Researcher: The target is the Xcc1710-like domain-containing protein from Legionella.

Target sequence: MQINLEAHDPYAVEAYSDTAIQINATLYTQSLVVSTHELISEWPVRRIEELSDNTLASLLKHQPEIILIGHGVTGQFAPPAIYQQLTAQRMALECMSIGAACRTYNVLLSEGRRVVLGIIL

Starting minibinder: GKTFTEKFGEKFREEGIEGAIEVRKEYGMIDPEEMRENNIANFVSTVAALLKELVEDISPEEILESAEKYLEEKYPDKAEEAKKFIELVFQ

Predicted complex (target, then binder):
């Protein structure tokens, strides 16, 4: 479990691993979506290729500037149609490792940006 | 001290995409695997998207030109493929 020393915000990621995420003293072991607005602890996405309009709704709900997705399978991306949809709505999408996504999320959150984090476990 | 966003924009203006990448490295925002040839199109498109959304006073055109130059210089065997991807998903 990796501890994030700069997690002062109750919405920030406090610790992470390939199998679990800790936010606000609670350990989550299923795919989730988190922002300053809410945490959705049962996000029905098991692989990045499964992203669709239905599962994107949780990411887009509060109109983020930036969407970060952390997943454990390097070299795989969201479907190109998802990138095109988000670009048309002027939203940035980043898909990366769980650790990189969590650290990026915490930094952007601390700077007051409208960021949403999706973690695929 | 300067925020990530301030450093990110400043280094892009000084050194283009490569400078922006160095700031992300400083903040631990990069997994080295993301910069391998098979992933570079997604990685550079992500840096470009962040610049567009976070940094004021940089045009999308400037960002795209810098991204394409970076790909041509650093990833010549992938440059044409990666440029097509970025043009598809960035604008």
């Amino acid at each position: 479990m990796q501890i994030n020393l700069e997690a002062h915000d109750p919405y920030a990621v406090e610790a992470y691993s390939d199998t679990a995420i800790q936010i606000n003293a609670t350990l989550y072991t299923q795919s989730l979506v988190v922002s300053t607005h809410e945490l959705i602890s049962e996000w029905p996405v098991r692989r990045i290729e499964e992203l669709s309009d239905n599962t994107l709704a949780s990411l887009l709900k509060h109109q983020p500037e930036i969407i970060l997705i952390g997943h454990g399978v390097t070299g795989q991306f969201a479907p190109p149609a998802i990138y095109q949809q988000l670009t048309a709505q002027r939203m940035a999408l980043e898909c990366m490792s769980i650790g990189a996504a969590c650290r990026t999320y915490n930094v952007l959150l601390s700077e007051g940006r409208r960021v949403v984090l999706g973690i695929i476990l | 001290g300067k925020t990530f966003t301030e450093k990110f924009g400043e280094k892009f203006r000084e050194e283009g995409i490569e400078g922006a990448i160095e700031v992300r490295k400083e903040y631990g925002m990069i997994d080295p695997e993301e910069m391998r040839e098979n992933n570079i199109a997604n990685f550079v498109s992500t840096v470009a998207a962040l610049l567009k959304e976070l940094v004021e006073d940089i045009s999308p055109e400037e960002i795209l030109e810098s991204a394409e130059k970076y790909l041509e210089e650093k990833y010549p065997d992938k440059a044409e493929e990666a440029k097509k991807f970025i043009e598809l998903v960035f604008q």

All structures and binding outcomes here are computed predictions, unconfirmed by measurement.

Would you expect L54A to help this binder engage the target?

Modeller: No, predicted engagement seems unaffected. Leu54, in the binder's third helix, rests against target Ile66, Leu108 and Arg113, and its backbone hydrogen-bonds to Arg113. Alanine makes no lasting contact, though gains elsewhere, including a hydrogen bond from binder Thr46 to target Glu94, may compensate. The starting design remains the running best.

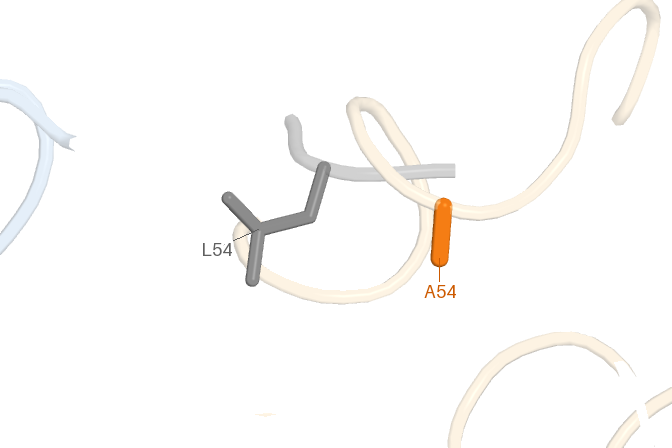
L54A, with the old side chain gray and the new orange; target residues, blue in close-ups, are too distant to appear. Throughout, dashed lines are the polar contacts of just the one model drawn; the discussion ignores those that don't recur across predictions.

Researcher: Is T5Y with G28E an upgrade over the running best?

Modeller: No, it's a predicted sideways move, and neither is kept. In the first helix, tyrosine trades threonine's side-chain hydrogen bond to target Glu111 for packing against target Arg113. Backbone bonds from binder position 5 to Glu111, and from loop position 28 to target Arg103, survive, which may explain the tolerance.

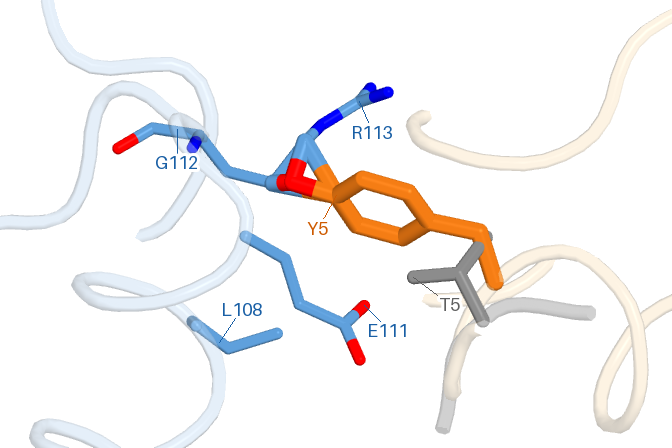
T5Y beside target Leu108, Glu111 and Arg113.

Researcher: Is E53K an upgrade?

Modeller: Yes, a predicted upgrade, and it joins the running best. Glu53, in the binder's third helix, only grazes the target. Lysine lies against target Glu65, Ile66 and Ala92 and hydrogen-bonds to the backbone of Arg90. A long, positive side chain probably suits the neighbourhood of Glu65 better than another acid.

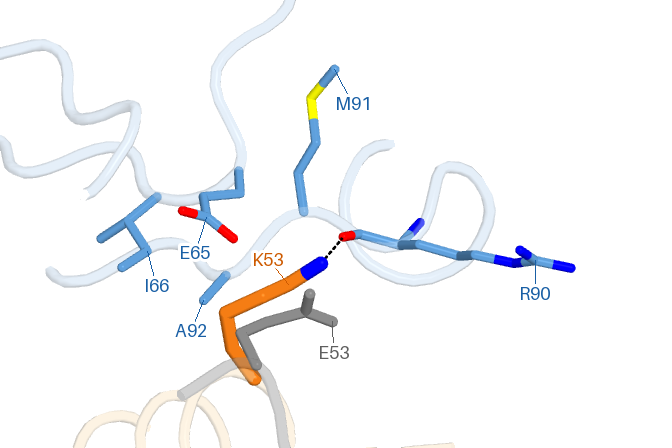
E53K beside target Glu65, Ile66, Arg90 and Ala92.

Researcher: Does E34F with N38H reduce affinity?

Modeller: No, predicted affinity seems steady, so both loop changes are left behind. Phenylalanine keeps glutamate's contact with target Met96 and adds Thr74 and Phe77, but gives up a hydrogen bond to the target's Ser97 backbone, plausibly an even trade. Binder position 38 goes from marginal contact to nothing persistent.

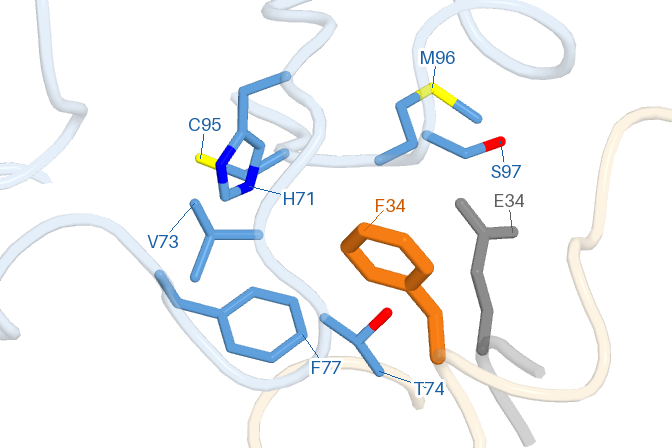
E34F beside target Thr74, Phe77, Met96 and Ser97.

Researcher: Should I expect I17L with A41P to leave binding intact, or change it?

Modeller: Change it for the better, by prediction, and both carry forward. Neither position, in the second and third helices respectively, has sustained target contact before or after. Elsewhere, binder Asp31 gains a hydrogen bond to target Ser97 and a salt bridge to Arg103, while binder Val89 reaches target Pro80. The benefit looks indirect and can't be assigned to either change.

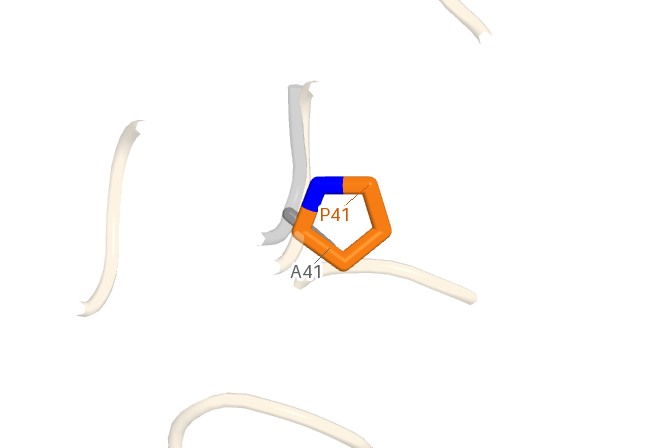
A41P, with no target residue near enough to show.

Researcher: Does the F4S variant bind more tightly than the running best?

Modeller: No, predicted binding is weaker. Phe4, in the binder's first helix, covers target Val107 and Leu108. Serine keeps the backbone bond to target Glu111 and adds a side-chain bond there, but that apparently can't replace the hydrophobic packing.

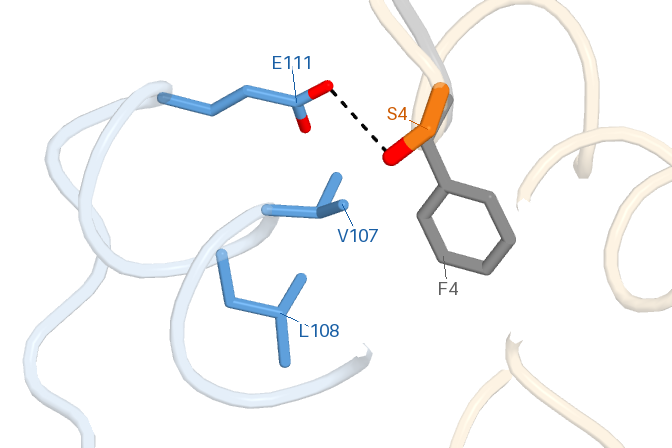
F4S beside target Val107, Leu108 and Glu111.

Researcher: Would you expect D31A with Q91E to help engagement?

Modeller: No, it is expected to hinder engagement greatly. In the binder's loop, alanine loses Asp31's hydrogen bond to target Ser97 and salt bridge to Arg103. The binder's terminal residue 91 only brushes target Thr87 either way, so losing aspartate is the likelier cause.

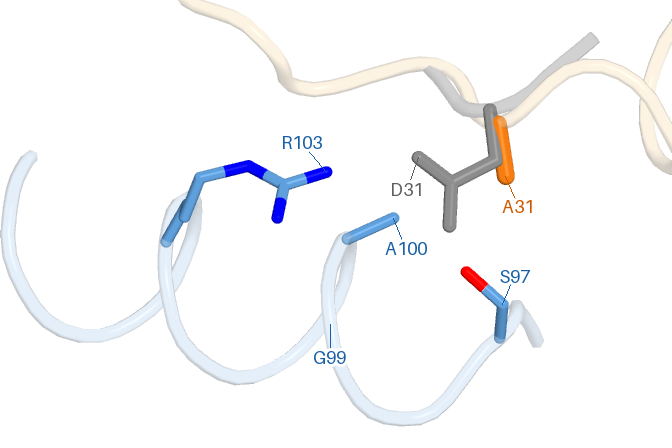
D31A beside target Ser97, Ala100 and Arg103.

Researcher: Is N39F an upgrade over the running best?

Modeller: No, it's a predicted downgrade. This loop residue extends its contact from target Gly75 to Thr74 and Phe77 as well. However, binder Asp31, Glu34 and Asn42 lose polar links to target Arg103, Ser97 and Cys95, respectively. Fitting the ring may unsettle its neighbours.

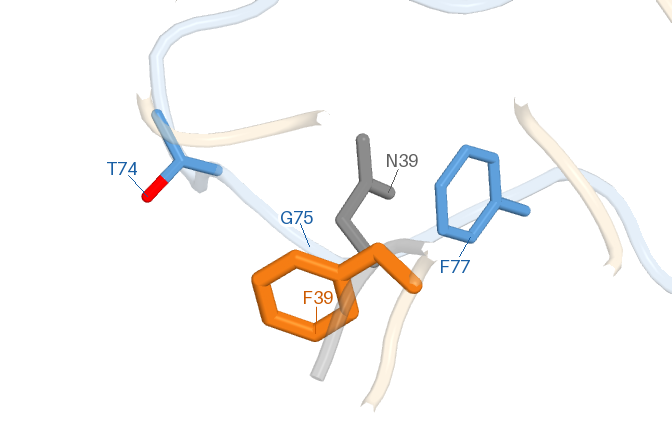
N39F beside target Thr74, Gly75 and Phe77.

Researcher: Is N38R with N42S an upgrade?

Modeller: No, a large predicted downgrade. Asn42, in the binder's third helix, rests on target Phe77 and hydrogen-bonds to Tyr83 and the Cys95 backbone. Serine seems too short to do the same. Binder position 38 stays peripheral, so suspicion falls on N42S, though it isn't isolated.

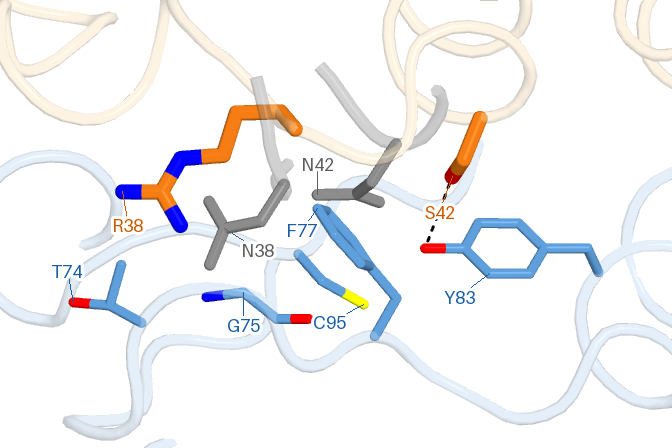
N42S and N38R beside target Thr74, Phe77, Tyr83 and Cys95.

Researcher: Does F4Y with N38M reduce affinity?

Modeller: Yes, modelled affinity decreases. Tyrosine preserves phenylalanine's contacts, and methionine finds no stable partner where asparagine had little, so local contacts don't explain it. Binder Asp31, Glu34 and Asn42 again lose polar links, and either change could be responsible.

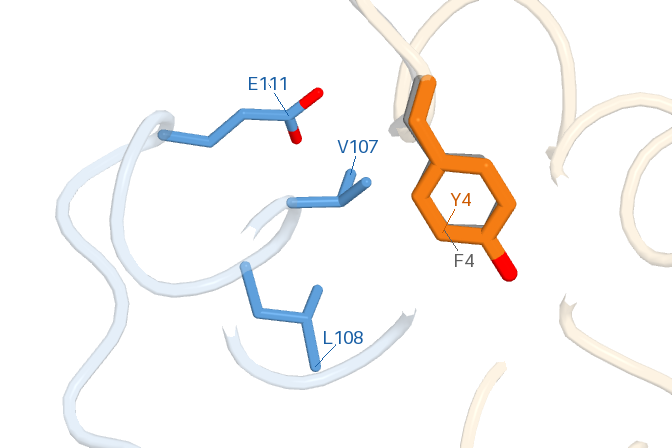
F4Y beside target Val107, Leu108 and Glu111.

Researcher: Should I expect M29Y with K53L to leave binding intact, or change it?

Modeller: Change it, much for the worse, by prediction. Beforehand, the binder's loop residue Met29 sits against target Thr104 and Val107, and its Lys53 bonds to the target's Arg90 backbone. Tyrosine is bulkier and leucine lacks lysine's amino group, but the variant can't be placed reliably, so its contacts are unknown.

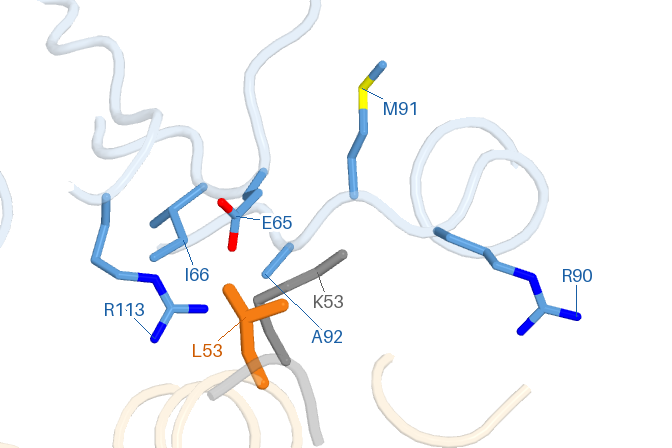
K53L with target Glu65, Ile66, Arg90 and Ala92.

Researcher: Does the variant with D31P and L54E bind more tightly?

Modeller: No, predicted binding is far weaker. Proline touches target Ala100 but forfeits aspartate's links to Ser97 and Arg103. Glutamate gives up leucine's packing against target Ile66 and Arg113. The tolerance of L54A points toward proline, although a new charge at binder position 54 could also hurt.

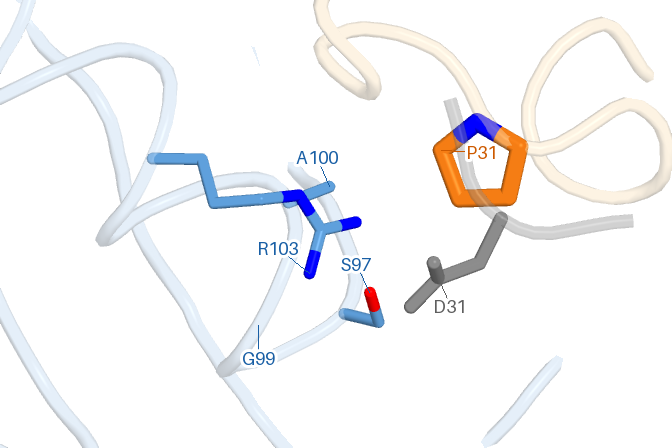
D31P beside target Ser97, Ala100 and Arg103.

Researcher: Would you expect N38R with K53A to help engagement?

Modeller: No, it is predicted to hinder it. Arginine, like the asparagine it replaces, hardly reaches the target. Alanine loses lysine's packing against target Glu65, Ile66 and Ala92 and its bond to Arg90, consistent with lysine's reach and amino group mattering.

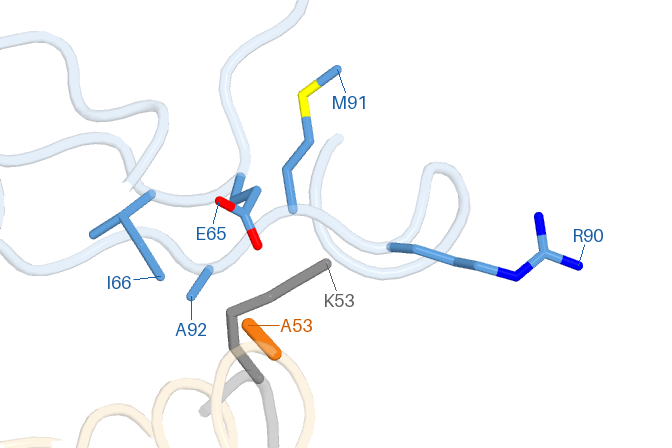
K53A beside target Glu65, Ile66, Arg90 and Ala92.

Researcher: Is D31E an upgrade over the running best?

Modeller: No, it's a steep predicted downgrade. Glutamate retains aspartate's links to target Ser97 and Arg103, so these don't explain the drop. Its extra length may shift the binder, whose Leu88 and Val89 respectively lose a backbone bond to target Gln84 and contact with target Pro80.

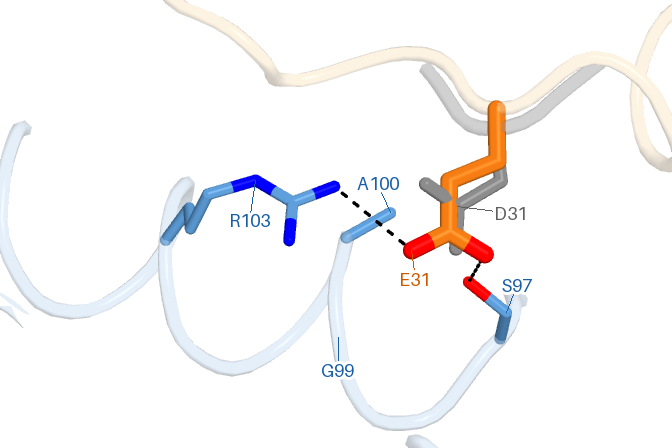
D31E beside target Ser97, Ala100 and Arg103.

Researcher: Is L88E an upgrade?

Modeller: No, more of a predicted sidegrade, so leucine stays. In the binder's fifth helix, glutamate loses leucine's packing against target Pro80 and Gln84 but keeps the backbone bond to Gln84. That packing appears dispensable.

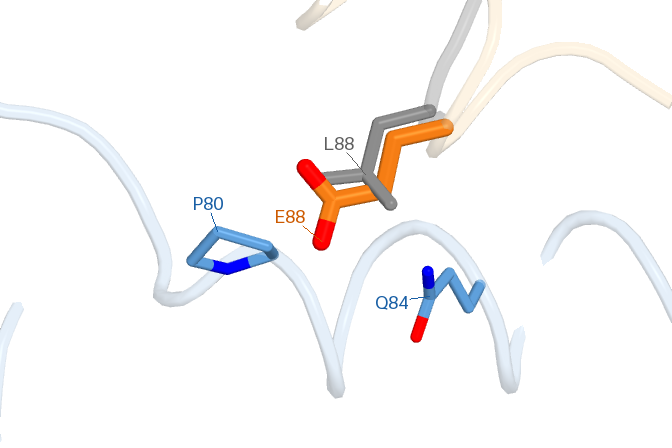
L88E beside target Pro80 and Gln84.

Researcher: Does Y27T with N42F reduce affinity?

Modeller: Yes, computed affinity falls sharply. In the second helix, threonine scarcely reaches target Val107, where tyrosine rested. Phenylalanine lies against target Phe77 and Tyr83 but can't form asparagine's hydrogen bonds to Tyr83 and Cys95. Either loss could contribute.

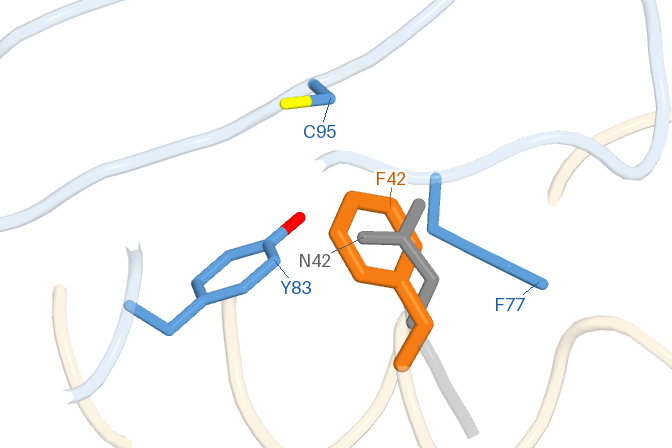
N42F beside target Phe77, Tyr83 and Cys95.

Researcher: Should I expect S45T with V89K to leave binding intact, or change it?

Modeller: The prediction is a change for the better, and both enter the running best. In the fifth helix, lysine keeps valine's contact with target Tyr83, lets go of Pro80 and Thr87, and forms a salt bridge with Glu94. In the third helix, threonine just grazes that glutamate, where serine had no regular contact. The new charge pair plausibly helps, though neither change is isolated. Meanwhile, binder Arg24 and Asp31 lose their salt bridges to target Glu94 and Arg103.

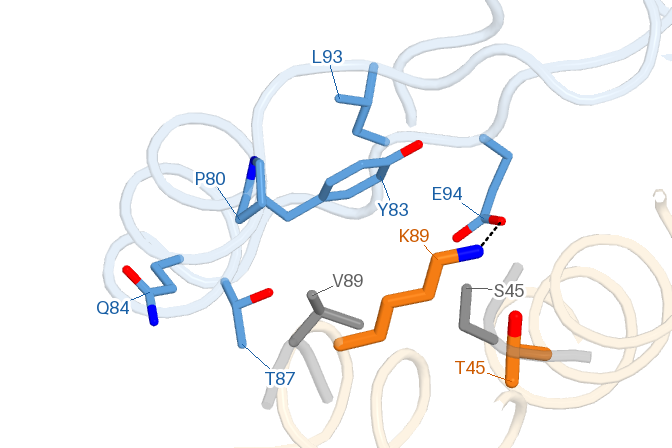
V89K and S45T beside target Pro80, Tyr83, Thr87 and Glu94.

Researcher: Does the variant with M29Y and K89A bind more tightly?

Modeller: No, predicted binding is much weaker, and no dependable bound arrangement emerges. Alanine can't supply lysine's salt bridge to target Glu94, and tyrosine may crowd methionine's place on target Thr104 and Val107. Both trials containing M29Y end this way, which implicates it without proof.

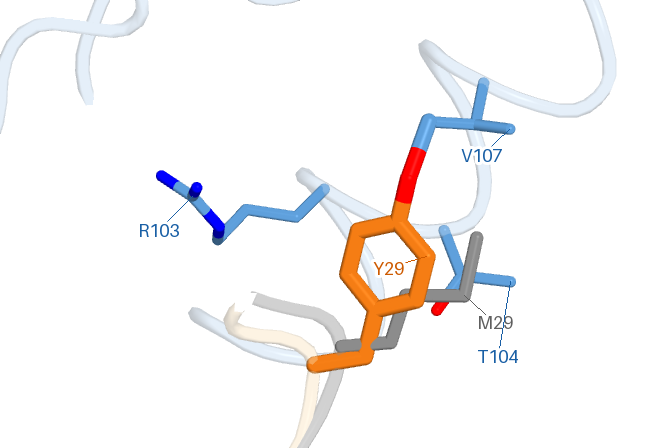
M29Y with target Arg103, Thr104 and Val107.

Researcher: Would you expect G28Y with D31L to help engagement?

Modeller: No, it is expected to hinder engagement severely. Tyrosine settles against target Arg103 and Thr104, where glycine made little contact, but leucine loses aspartate's hydrogen bonds to target Ser97 and the Ala100 backbone. This fits a need for aspartate, though replacing a flexible loop glycine may also cost something.

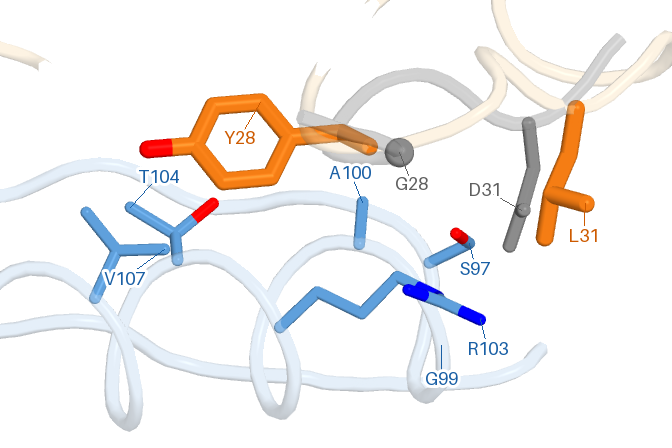
D31L and G28Y beside target Ser97, Ala100, Arg103 and Thr104.

Researcher: Which design is best overall?

Modeller: The one carrying I17L, A41P, S45T, E53K and V89K, predicted to bind far better than the start: GKTFTEKFGEKFREEGLEGAIEVRKEYGMIDPEEMRENNIPNFVTTVAALLKKLVEDISPEEILESAEKYLEEKYPDKAEEAKKFIELKFQ

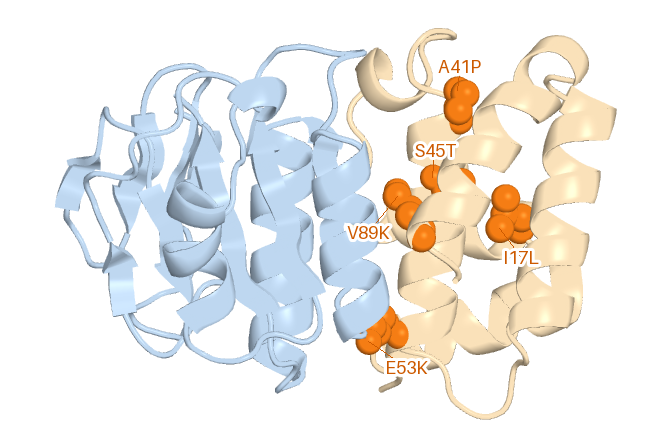
The final complex, with the target pale blue, the binder pale orange and changed side chains as orange spheres.

Researcher: What does this target want from a binder?

Modeller: The predictions favor hydrophobic cover for target Thr104, Val107 and Leu108, supplied by binder Phe4, Tyr27 and Met29. They also favor compact polar side chains: binder Asp31 at target Ser97, and probably binder Asn42 at the target's Cys95 backbone. Lysine suits binder position 53, near target Glu65 and the Arg90 backbone, and probably position 89, opposite target Glu94. The binder's Leu54 tolerates alanine, and its Leu88 tolerates glutamate.

They argue against replacing binder Asp31, even with glutamate, against serine at position 4 and, less certainly, against tyrosine at 29. Extra aromatic packing around target Phe77 brings no predicted gain where hydrogen bonds are lost in exchange.